# Side-chain edits in a minibinder against a Chlorobiaceae Nudix/MutT protein

The target was a Nudix/MutT family protein from Chlorobiaceae: MANGTVKIAEQSGVLPIAGDKIVLITARGSGRWIIPKGYIEKGMSPAESAAKEAWEEAGIVGSVRHEEIGTYSYRRPSGIFSVRIYPLEVESLLEQWDEMHVRQRRLVTPSEAIEMICLKELRSLITDYLIKRFDF

The starting design was an 80-residue minibinder: EDNPDFDRMTLAQFKAWLARRRDRMNLAQMFALFMRMHAAGAGGAALPYLLKVYRRARRAYRARNGGRDDGSDDDDELEQ

A model of the two together, with the target as the first chain:
Amino acid sequence: MANGTVKIAEQSGVLPIAGDKIVLITARGSGRWIIPKGYIEKGMSPAESAAKEAWEEAGIVGSVRHEEIGTYSYRRPSGIFSVRIYPLEVESLLEQWDEMHVRQRRLVTPSEAIEMICLKELRSLITDYLIKRFDF
Amino acid sequence: EDNPDFDRMTLAQFKAWLARRRDRMNLAQMFALFMRMHAAGAGGAALPYLLKVYRRARRAYRARNGGRDDGSDDDDELEQ
Repeated sequence: MANGTVKIAEQSGVLPIAGDKIVLITARGSGRWIIPKGYIEKGMSPAESAAKEAWEEAGIVGSVRHEEIGTYSYRRPSGIFSVRIYPLEVESLLEQWDEMHVRQRRLVTPSEAIEMICLKELRSLITDYLIKRFDF
Repeated sequence: EDNPDFDRMTLAQFKAWLARRRDRMNLAQMFALFMRMHAAGAGGAALPYLLKVYRRARRAYRARNGGRDDGSDDDDELEQ
């Protein structure tokens, strides 16, 4: 089998940090709490592309850092998705943004964020990063 | 000009400037423009207008591409 049945899709996303809080959004399909993410835009670095997704999906304006937190994978019938995660320092939250009518956005504590994220690999990466970042 | 002083533009001037360039801007370039203007504290009413233009462009893009939306790929319970 020469890779014909499984595709690997390259995505990037951000962990948005607003002071001592984390910004999460709901996935459009499942309604589960996730980070902003999407396919890496042609002509952009993964970090810049992730910042664009945060703006579109969560109304986040901020400074993305290019030092990657880590990468996680998830599966769909269409194939395997690989998501590179970057920290983003939130500077402001827009009151109107592109996907505001199809996603919820919520500011939560680091502890709440860890509890709300269902996908184990993502939760593990976020936990490790947040413990180091916030010393809790 | 390609990099005007947005602080000195009226909304009408910004609309005209953008209209001359809009056919050559993709969604990523509109995002980059927004971020540049926001960081400079520039734009005033031009920033909400640019967001409105962005939304229209994205809807048009989706319509031309069969409604495909990469944001519909969730972190569902399918373990790797």

The site centered on a helical stretch of the target bearing K52, W55 and E56. Binder helix 2 lay against W55 and the nearby M44, V61 and L94, while helix 3 faced W55 and the acidic target residues E56, D98 and E99. The binder's acidic C-terminal tail ran along a basic region that included target R28, R32, K37, R75 and R76.

Nothing here was measured; every structure and every effect on binding is a prediction. Each round tested an edit against the best design so far, called the parent.

## Round 1: D73Y

D73Y, in the binder's tail, had a neutral influence on predicted binding. The aspartate had hydrogen-bonded through its backbone to target K37, whereas the tyrosine lay against target R28, G29 and R76. Binder H38 also gained a hydrogen bond to target S92. The exchange apparently balanced out, and the starting design remained the parent.

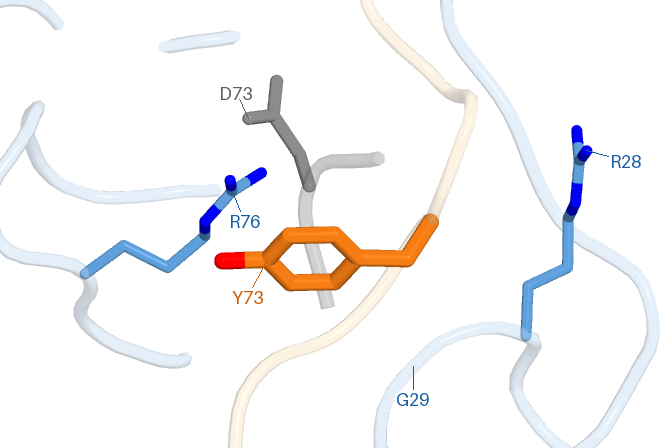
D73Y with target R28, G29 and R76, the old binder overlaid on the new pose, with the old side chain gray, the new one orange and target residues blue. Throughout, dashed lines are the polar contacts of just the one model drawn; the text counts only contacts that most of the models share.

## Round 2: F31Y

There was reason to expect that F31Y made binding much stronger. In helix 2, the phenylalanine had touched target M44, A51, K52 and W55, and the tyrosine kept K52 and W55. Hydrogen bonds appeared from binder Y54 to target K52 and from the binder's D74 backbone to target R76. Binder A28 lost contact with target E41, and binder R62 no longer sat near the like-charged target R28.

A ring with a polar tip may suit a surface shared by tryptophan and lysine, although these contacts did not fully explain so large a gain. F31Y was carried forward.

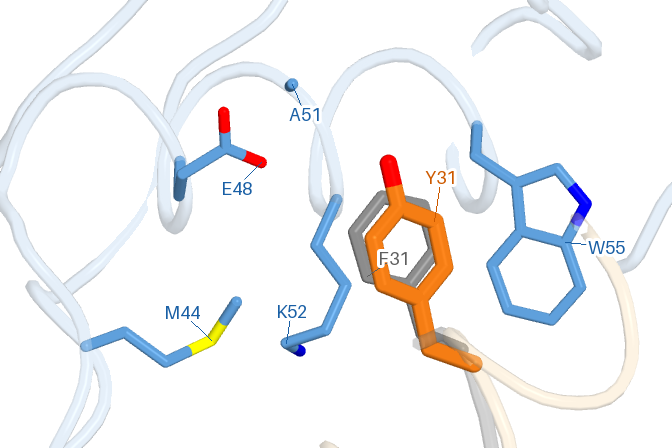
F31Y with target M44, E48, A51, K52 and W55.

## Round 3: F34V

The predicted affinity with F34V trailed far behind the parent's. Binder F34 had reached from helix 2 to target W55 and L94, and with valine the binder could not be placed reliably on the target. A short, branched side chain probably could not fill the ring's space, and valine is also a poor helix former. F34 stayed.

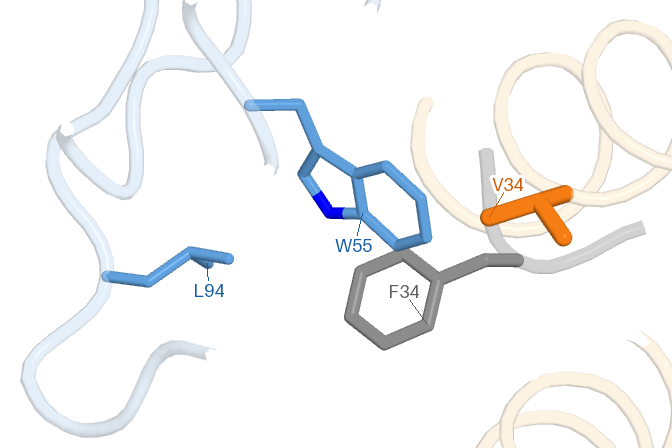
F34V with target W55 and L94.

## Round 4: L78E

Per the model, L78E probably boosted affinity. This tail leucine had touched the target in the starting design but had no consistent contact in the parent. The glutamate formed a salt bridge with target R76 and rested against target R75, with a hydrogen bond between their backbones.

The tail shifted as well: binder D73 and D75 made backbone hydrogen bonds to target R28, while D73 lost its salt bridge to target R103 and D74 its backbone bond to target R76. Binder L51 gained contact with target Q96. An acid plausibly suited this arginine-rich surface better than leucine, and L78E joined the parent.

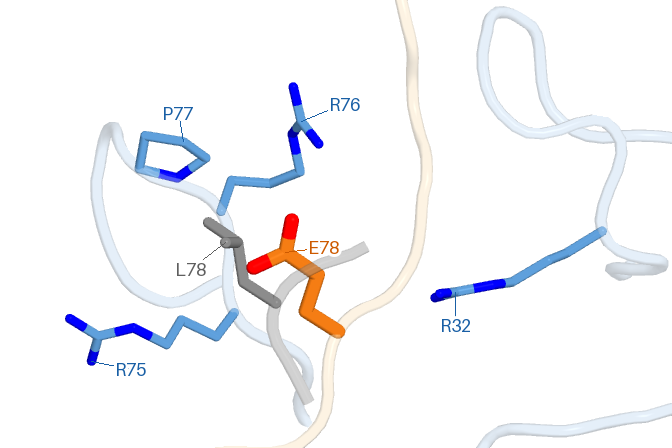
L78E with target R32, R75, R76 and P77.

## Round 5: G44R

G44R in the binder was expected to leave affinity intact. Neither glycine nor arginine made a lasting contact from this loop position, so the added charge had no evident partner. Elsewhere, binder A28 met target M44 and binder L51 parted from target Q96. The edit was not kept.

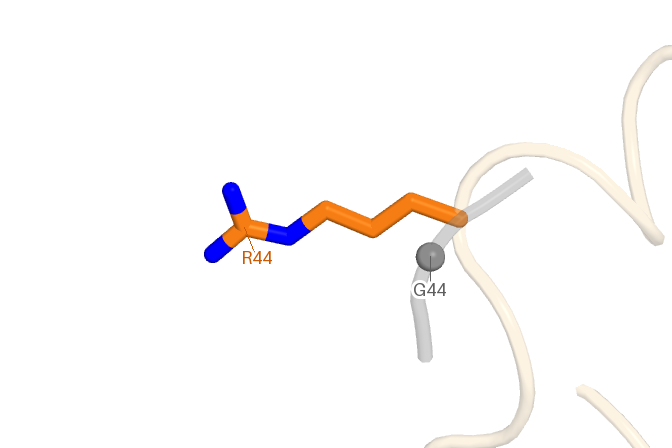
G44R, with no target residue near enough to be drawn.

## Round 6: D74E

The D74E variant, set against the parent, was predicted to be an equivalent binder. The aspartate's salt bridge to target R76 gave way to a backbone hydrogen bond to target Y74, a hydrogen bond to S78 and packing against F81. Binder D75 and D76 picked up contacts among target I34, S30 and R76, while the backbone bonds from binder D73 and D75 to target R28 disappeared. The tail seemed able to adopt different arrangements of similar worth, and D74 was retained.

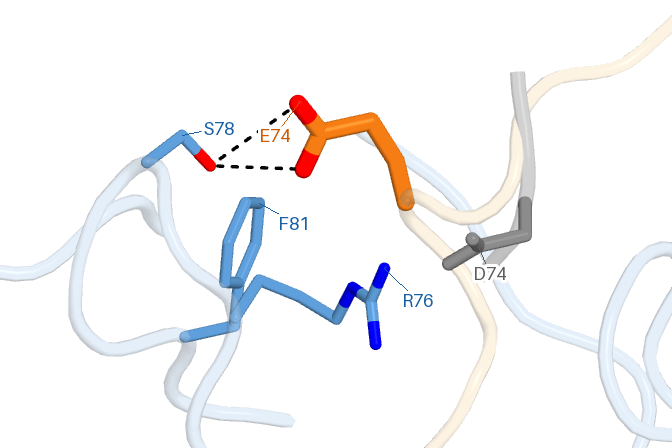
D74E with target R76, S78 and F81, the old binder overlaid on the new pose.

## Round 7: F34L

F34L, within helix 2, strongly disfavored binding in the prediction. The parent's ring had lain against target W55 and L94, but the leucine variant gave no dependable model of the complex. Leucine is hydrophobic and comfortable in a helix, so those properties alone seemed insufficient, pointing instead to the ring's flatness or reach. The edit was dropped.

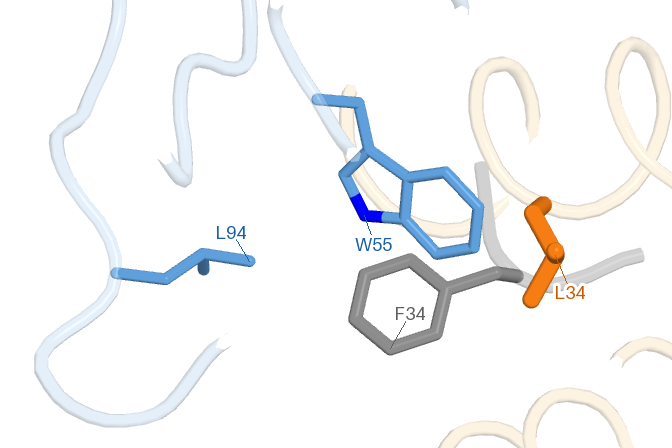
F34L with target W55 and L94.

## Round 8: F34Q

There was reason to expect that F34Q made binding weaker. Glutamine kept contact with target W55 but lost L94. Binder A28 gained target M44, while binder L51, Y54 and R58 lost their respective links to target Q96, K52 and E99. The penalty was milder than with valine or leucine, perhaps because a planar amide on a longer arm can partly imitate a ring. The parent kept F34.

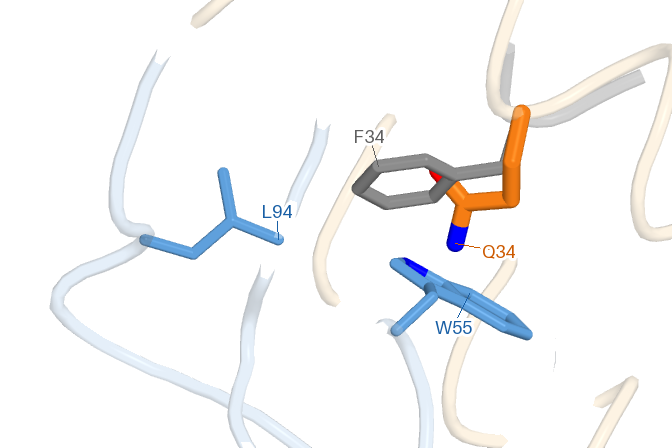
F34Q with target W55 and L94.

## Round 9: A32R

The computed affinity conferred by A32R exceeded that of the parent. Alanine had made no regular contact from this helix 2 position. Arginine was long enough to hydrogen-bond to the backbone of target G43 and form a salt bridge with target E48. Binder A28 also settled against target M44, although hydrogen bonds from binder Y54 to target K52 and from binder D73 to target R28 were lost. The new polar contacts may have contributed to the gain, and A32R was carried forward.

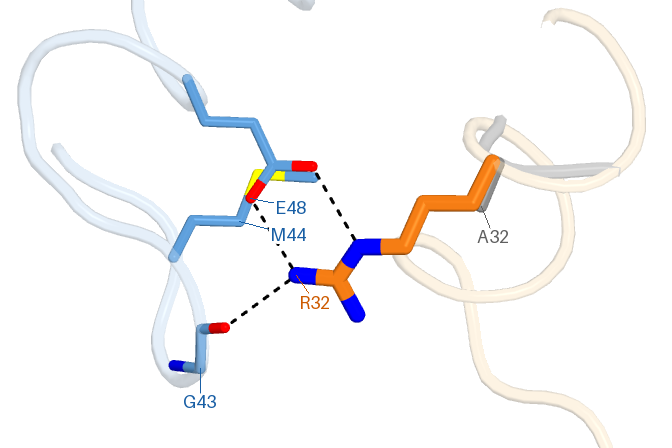
A32R with target G43, M44 and E48.

## Round 10: Y54L

Per the model, Y54L probably lowered affinity by a wide margin. From helix 3, the tyrosine had packed against target W55 and E56 and hydrogen-bonded to E56. With leucine, no trustworthy bound arrangement emerged. The edit removed ring and hydroxyl together, so their contributions could not be separated. Y54 stayed.

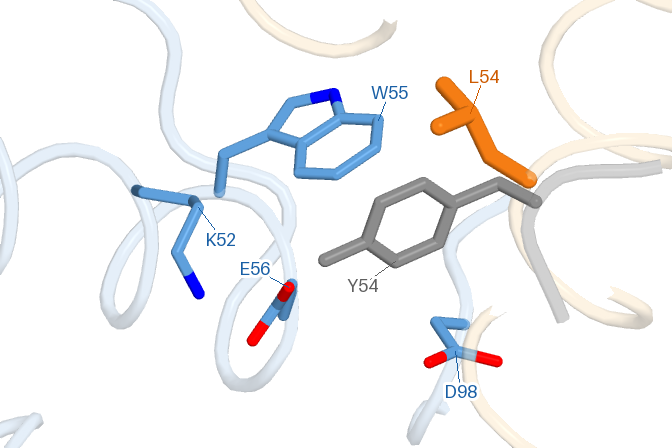
Y54L with target K52, W55, E56 and D98.

## Round 11: S72E

S72E in the binder's tail was expected to leave affinity unchanged. Serine and glutamate both hydrogen-bonded to target R28 through the binder's backbone, an interaction that need not depend on the side chain. The extra carboxylate found no salt bridge, and the edit was set aside.

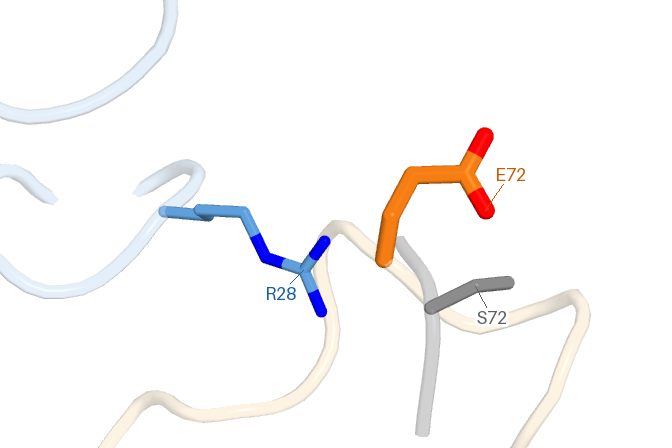
S72E with target R28.

## Round 12: F34Y

The F34Y variant was modelled as binding about as well as the parent. Tyrosine preserved the phenylalanine's packing against target W55 and L94, and its hydroxyl added no hydrogen bond to the target. Alongside valine, leucine and glutamine, this suggested that the aromatic ring was what mattered here. With nothing gained, F34 remained.

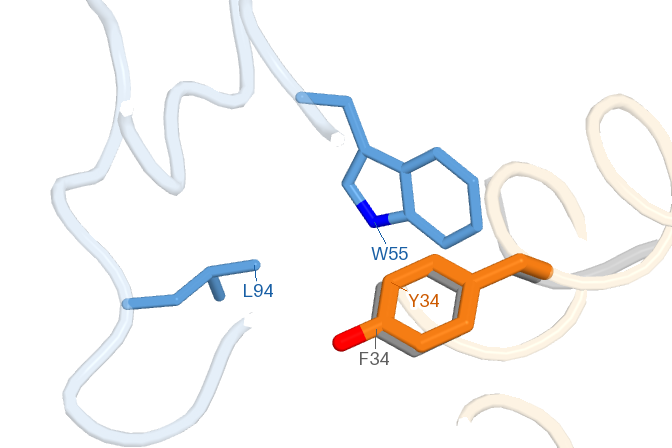
F34Y with target W55 and L94.

## Round 13: Y31L

Y31L, on the binding face of helix 2, was predicted to disfavor binding sharply. In this parent the tyrosine touched target M44, K52 and W55, whereas the leucine variant's position on the target was uncertain. Leucine presumably lacked the broad face that either phenylalanine or tyrosine could lay across these residues. Y31 was retained.

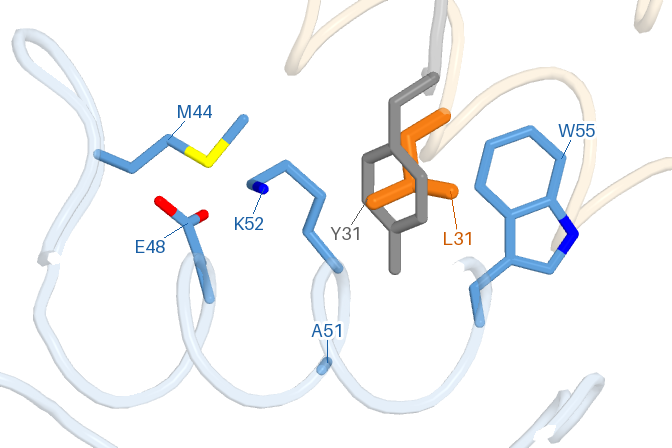
Y31L with target M44, E48, A51, K52 and W55.

## Round 14: Y61R

There was reason to expect that Y61R made binding stronger. The tyrosine, in helix 3, had no stable partner on the target, while arginine formed a salt bridge with target E41. Binder D73 also came to rest against target R28. A long, positive side chain probably made use of an acid that the ring had left unengaged. Y61R entered the parent.

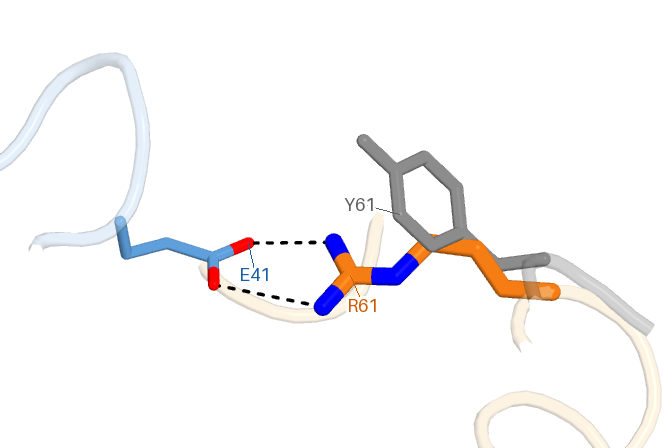
Y61R with target E41.

## Round 15: G43S

The predicted affinity with G43S roughly equalled the parent's. This binder loop position had no persistent contact as either glycine or serine, much like its neighbor at position 44. Binder D73 lost its packing against target R28 at no apparent cost. The parent was unchanged.

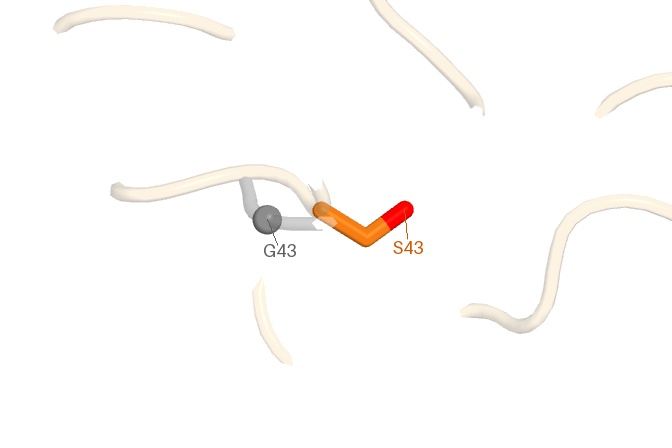
G43S, with no target residue close enough to appear.

## Round 16: R58H

Per the model, R58H probably did not alter affinity. The helix 3 arginine had leaned on target E56 and formed salt bridges with E56, D98 and E99, while histidine offered only a hydrogen bond to D98. Binder R55 gained a hydrogen bond to the backbone of target D98, binder R32 replaced A28 against target M44, and binder D73 left target R28.

The new contacts may have compensated, or the salt bridges may have been worth little once the cost of shedding water was paid. R58 stayed in the parent.

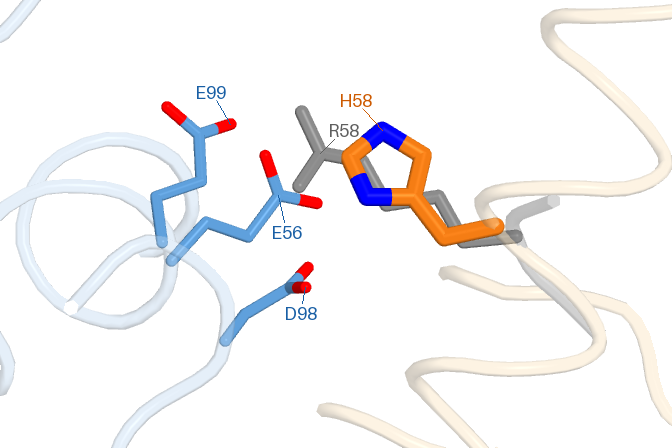
R58H with target E56, D98 and E99.

## Round 17: D73E

D73E in the binder was expected to leave affinity intact. The aspartate had packed against target R28, which the longer glutamate only grazed. Since tyrosine had also been neutral here in an earlier parent, this tail position seemed to ask little of its side chain. The edit was not kept.

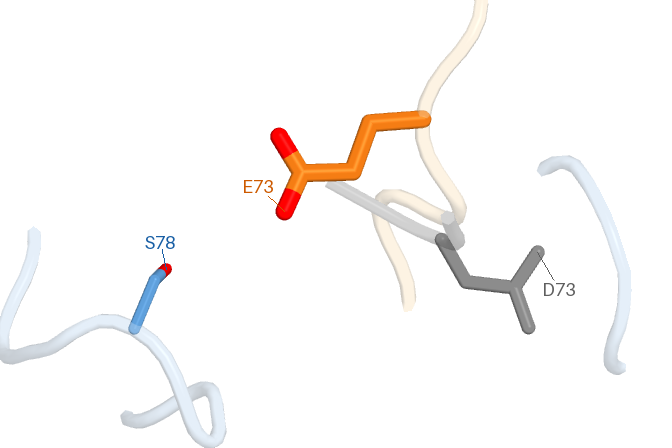
D73E with target S78.

## Round 18: R32E

The R32E variant, set against the parent, was an equivalent binder in the prediction. Binder R32 had bonded to the backbone of target G43 and paired with target E48, whereas glutamate merely brushed target M44. Binder D73 also lost contact with target R28.

That a charge reversal was tolerated argued against crediting the gain from A32R to its salt bridge alone. Both long polar residues may offer something that alanine lacks, but the contacts did not show what. Binder R32 was retained.

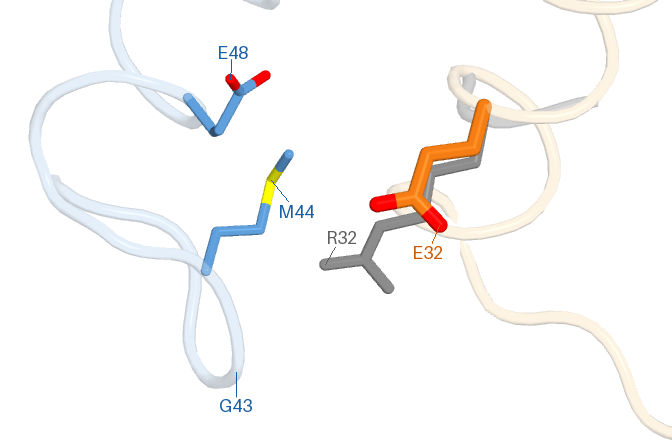
R32E with target G43, M44 and E48.

## Round 19: Y31D

Y31D, within helix 2, heavily disfavored predicted binding. The tyrosine had covered target M44, K52 and W55, and with aspartate no convincing complex was obtained. The nearby lysine evidently did not make a small acid acceptable. As with leucine, loss of the ring was the likely cause, perhaps compounded by placing a charge against a partly nonpolar surface. The edit was discarded.

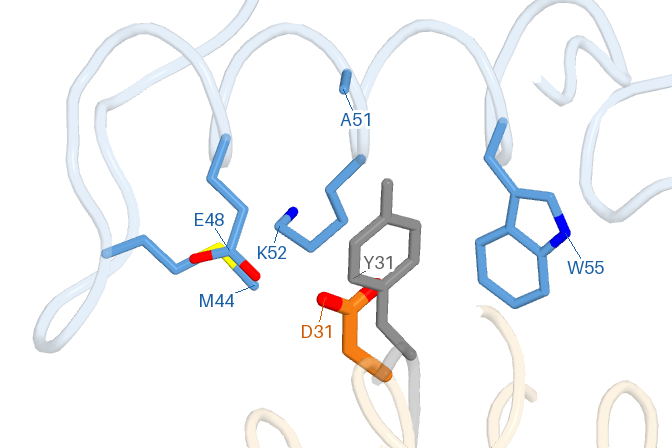
Y31D with target M44, E48, A51, K52 and W55, the variant overlaid on the earlier design's pose.

## The final design: F31Y+A32R+Y61R+L78E

The best design overall was the parent established in round 14: EDNPDFDRMTLAQFKAWLARRRDRMNLAQMYRLFMRMHAAGAGGAALPYLLKVYRRARRARRARNGGRDDGSDDDDEEEQ

It carried F31Y+A32R+Y61R+L78E and was predicted to bind far better than the starting design, with a confidently modelled interface.

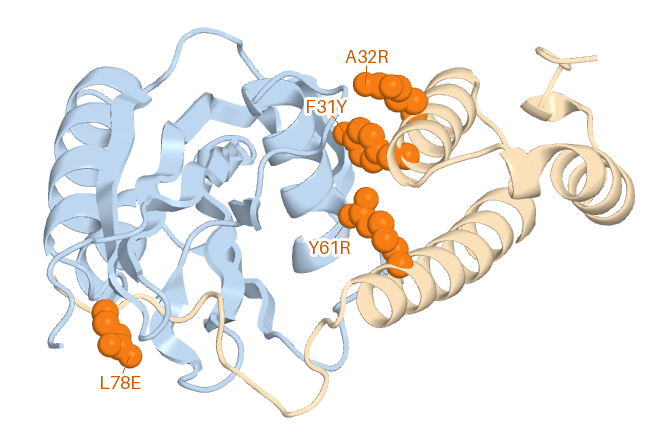
The whole final complex, with the target pale blue, the binder pale orange and the side chains of F31Y+A32R+Y61R+L78E as orange spheres.

## What this target wants from a binder

Above all, the predictions favored aromatic rings around target W55, supplied by binder positions 31, 34 and 54. Tyrosine was much preferred to phenylalanine at 31, either ring served at 34, and tyrosine at 54 combined packing with a hydrogen bond to target E56. Binder M35 and L51 also lay against target W55, but were never varied.

Around that core, the predictions favored arginine at binder position 61, facing target E41, and glutamate at 78, facing target R76. At binder position 32, arginine improved on alanine and glutamate did about as well, suggesting a long polar side chain of either charge. Binder positions 43, 44, 58 and 72 to 74 were indifferent to the edits tried, even where contacts changed considerably.

The thing to avoid, by these predictions, was giving up a core ring. Leucine at binder position 31, 34 or 54, valine at 34 and aspartate at 31 all carried large penalties, and glutamine at 34 a smaller but clear one.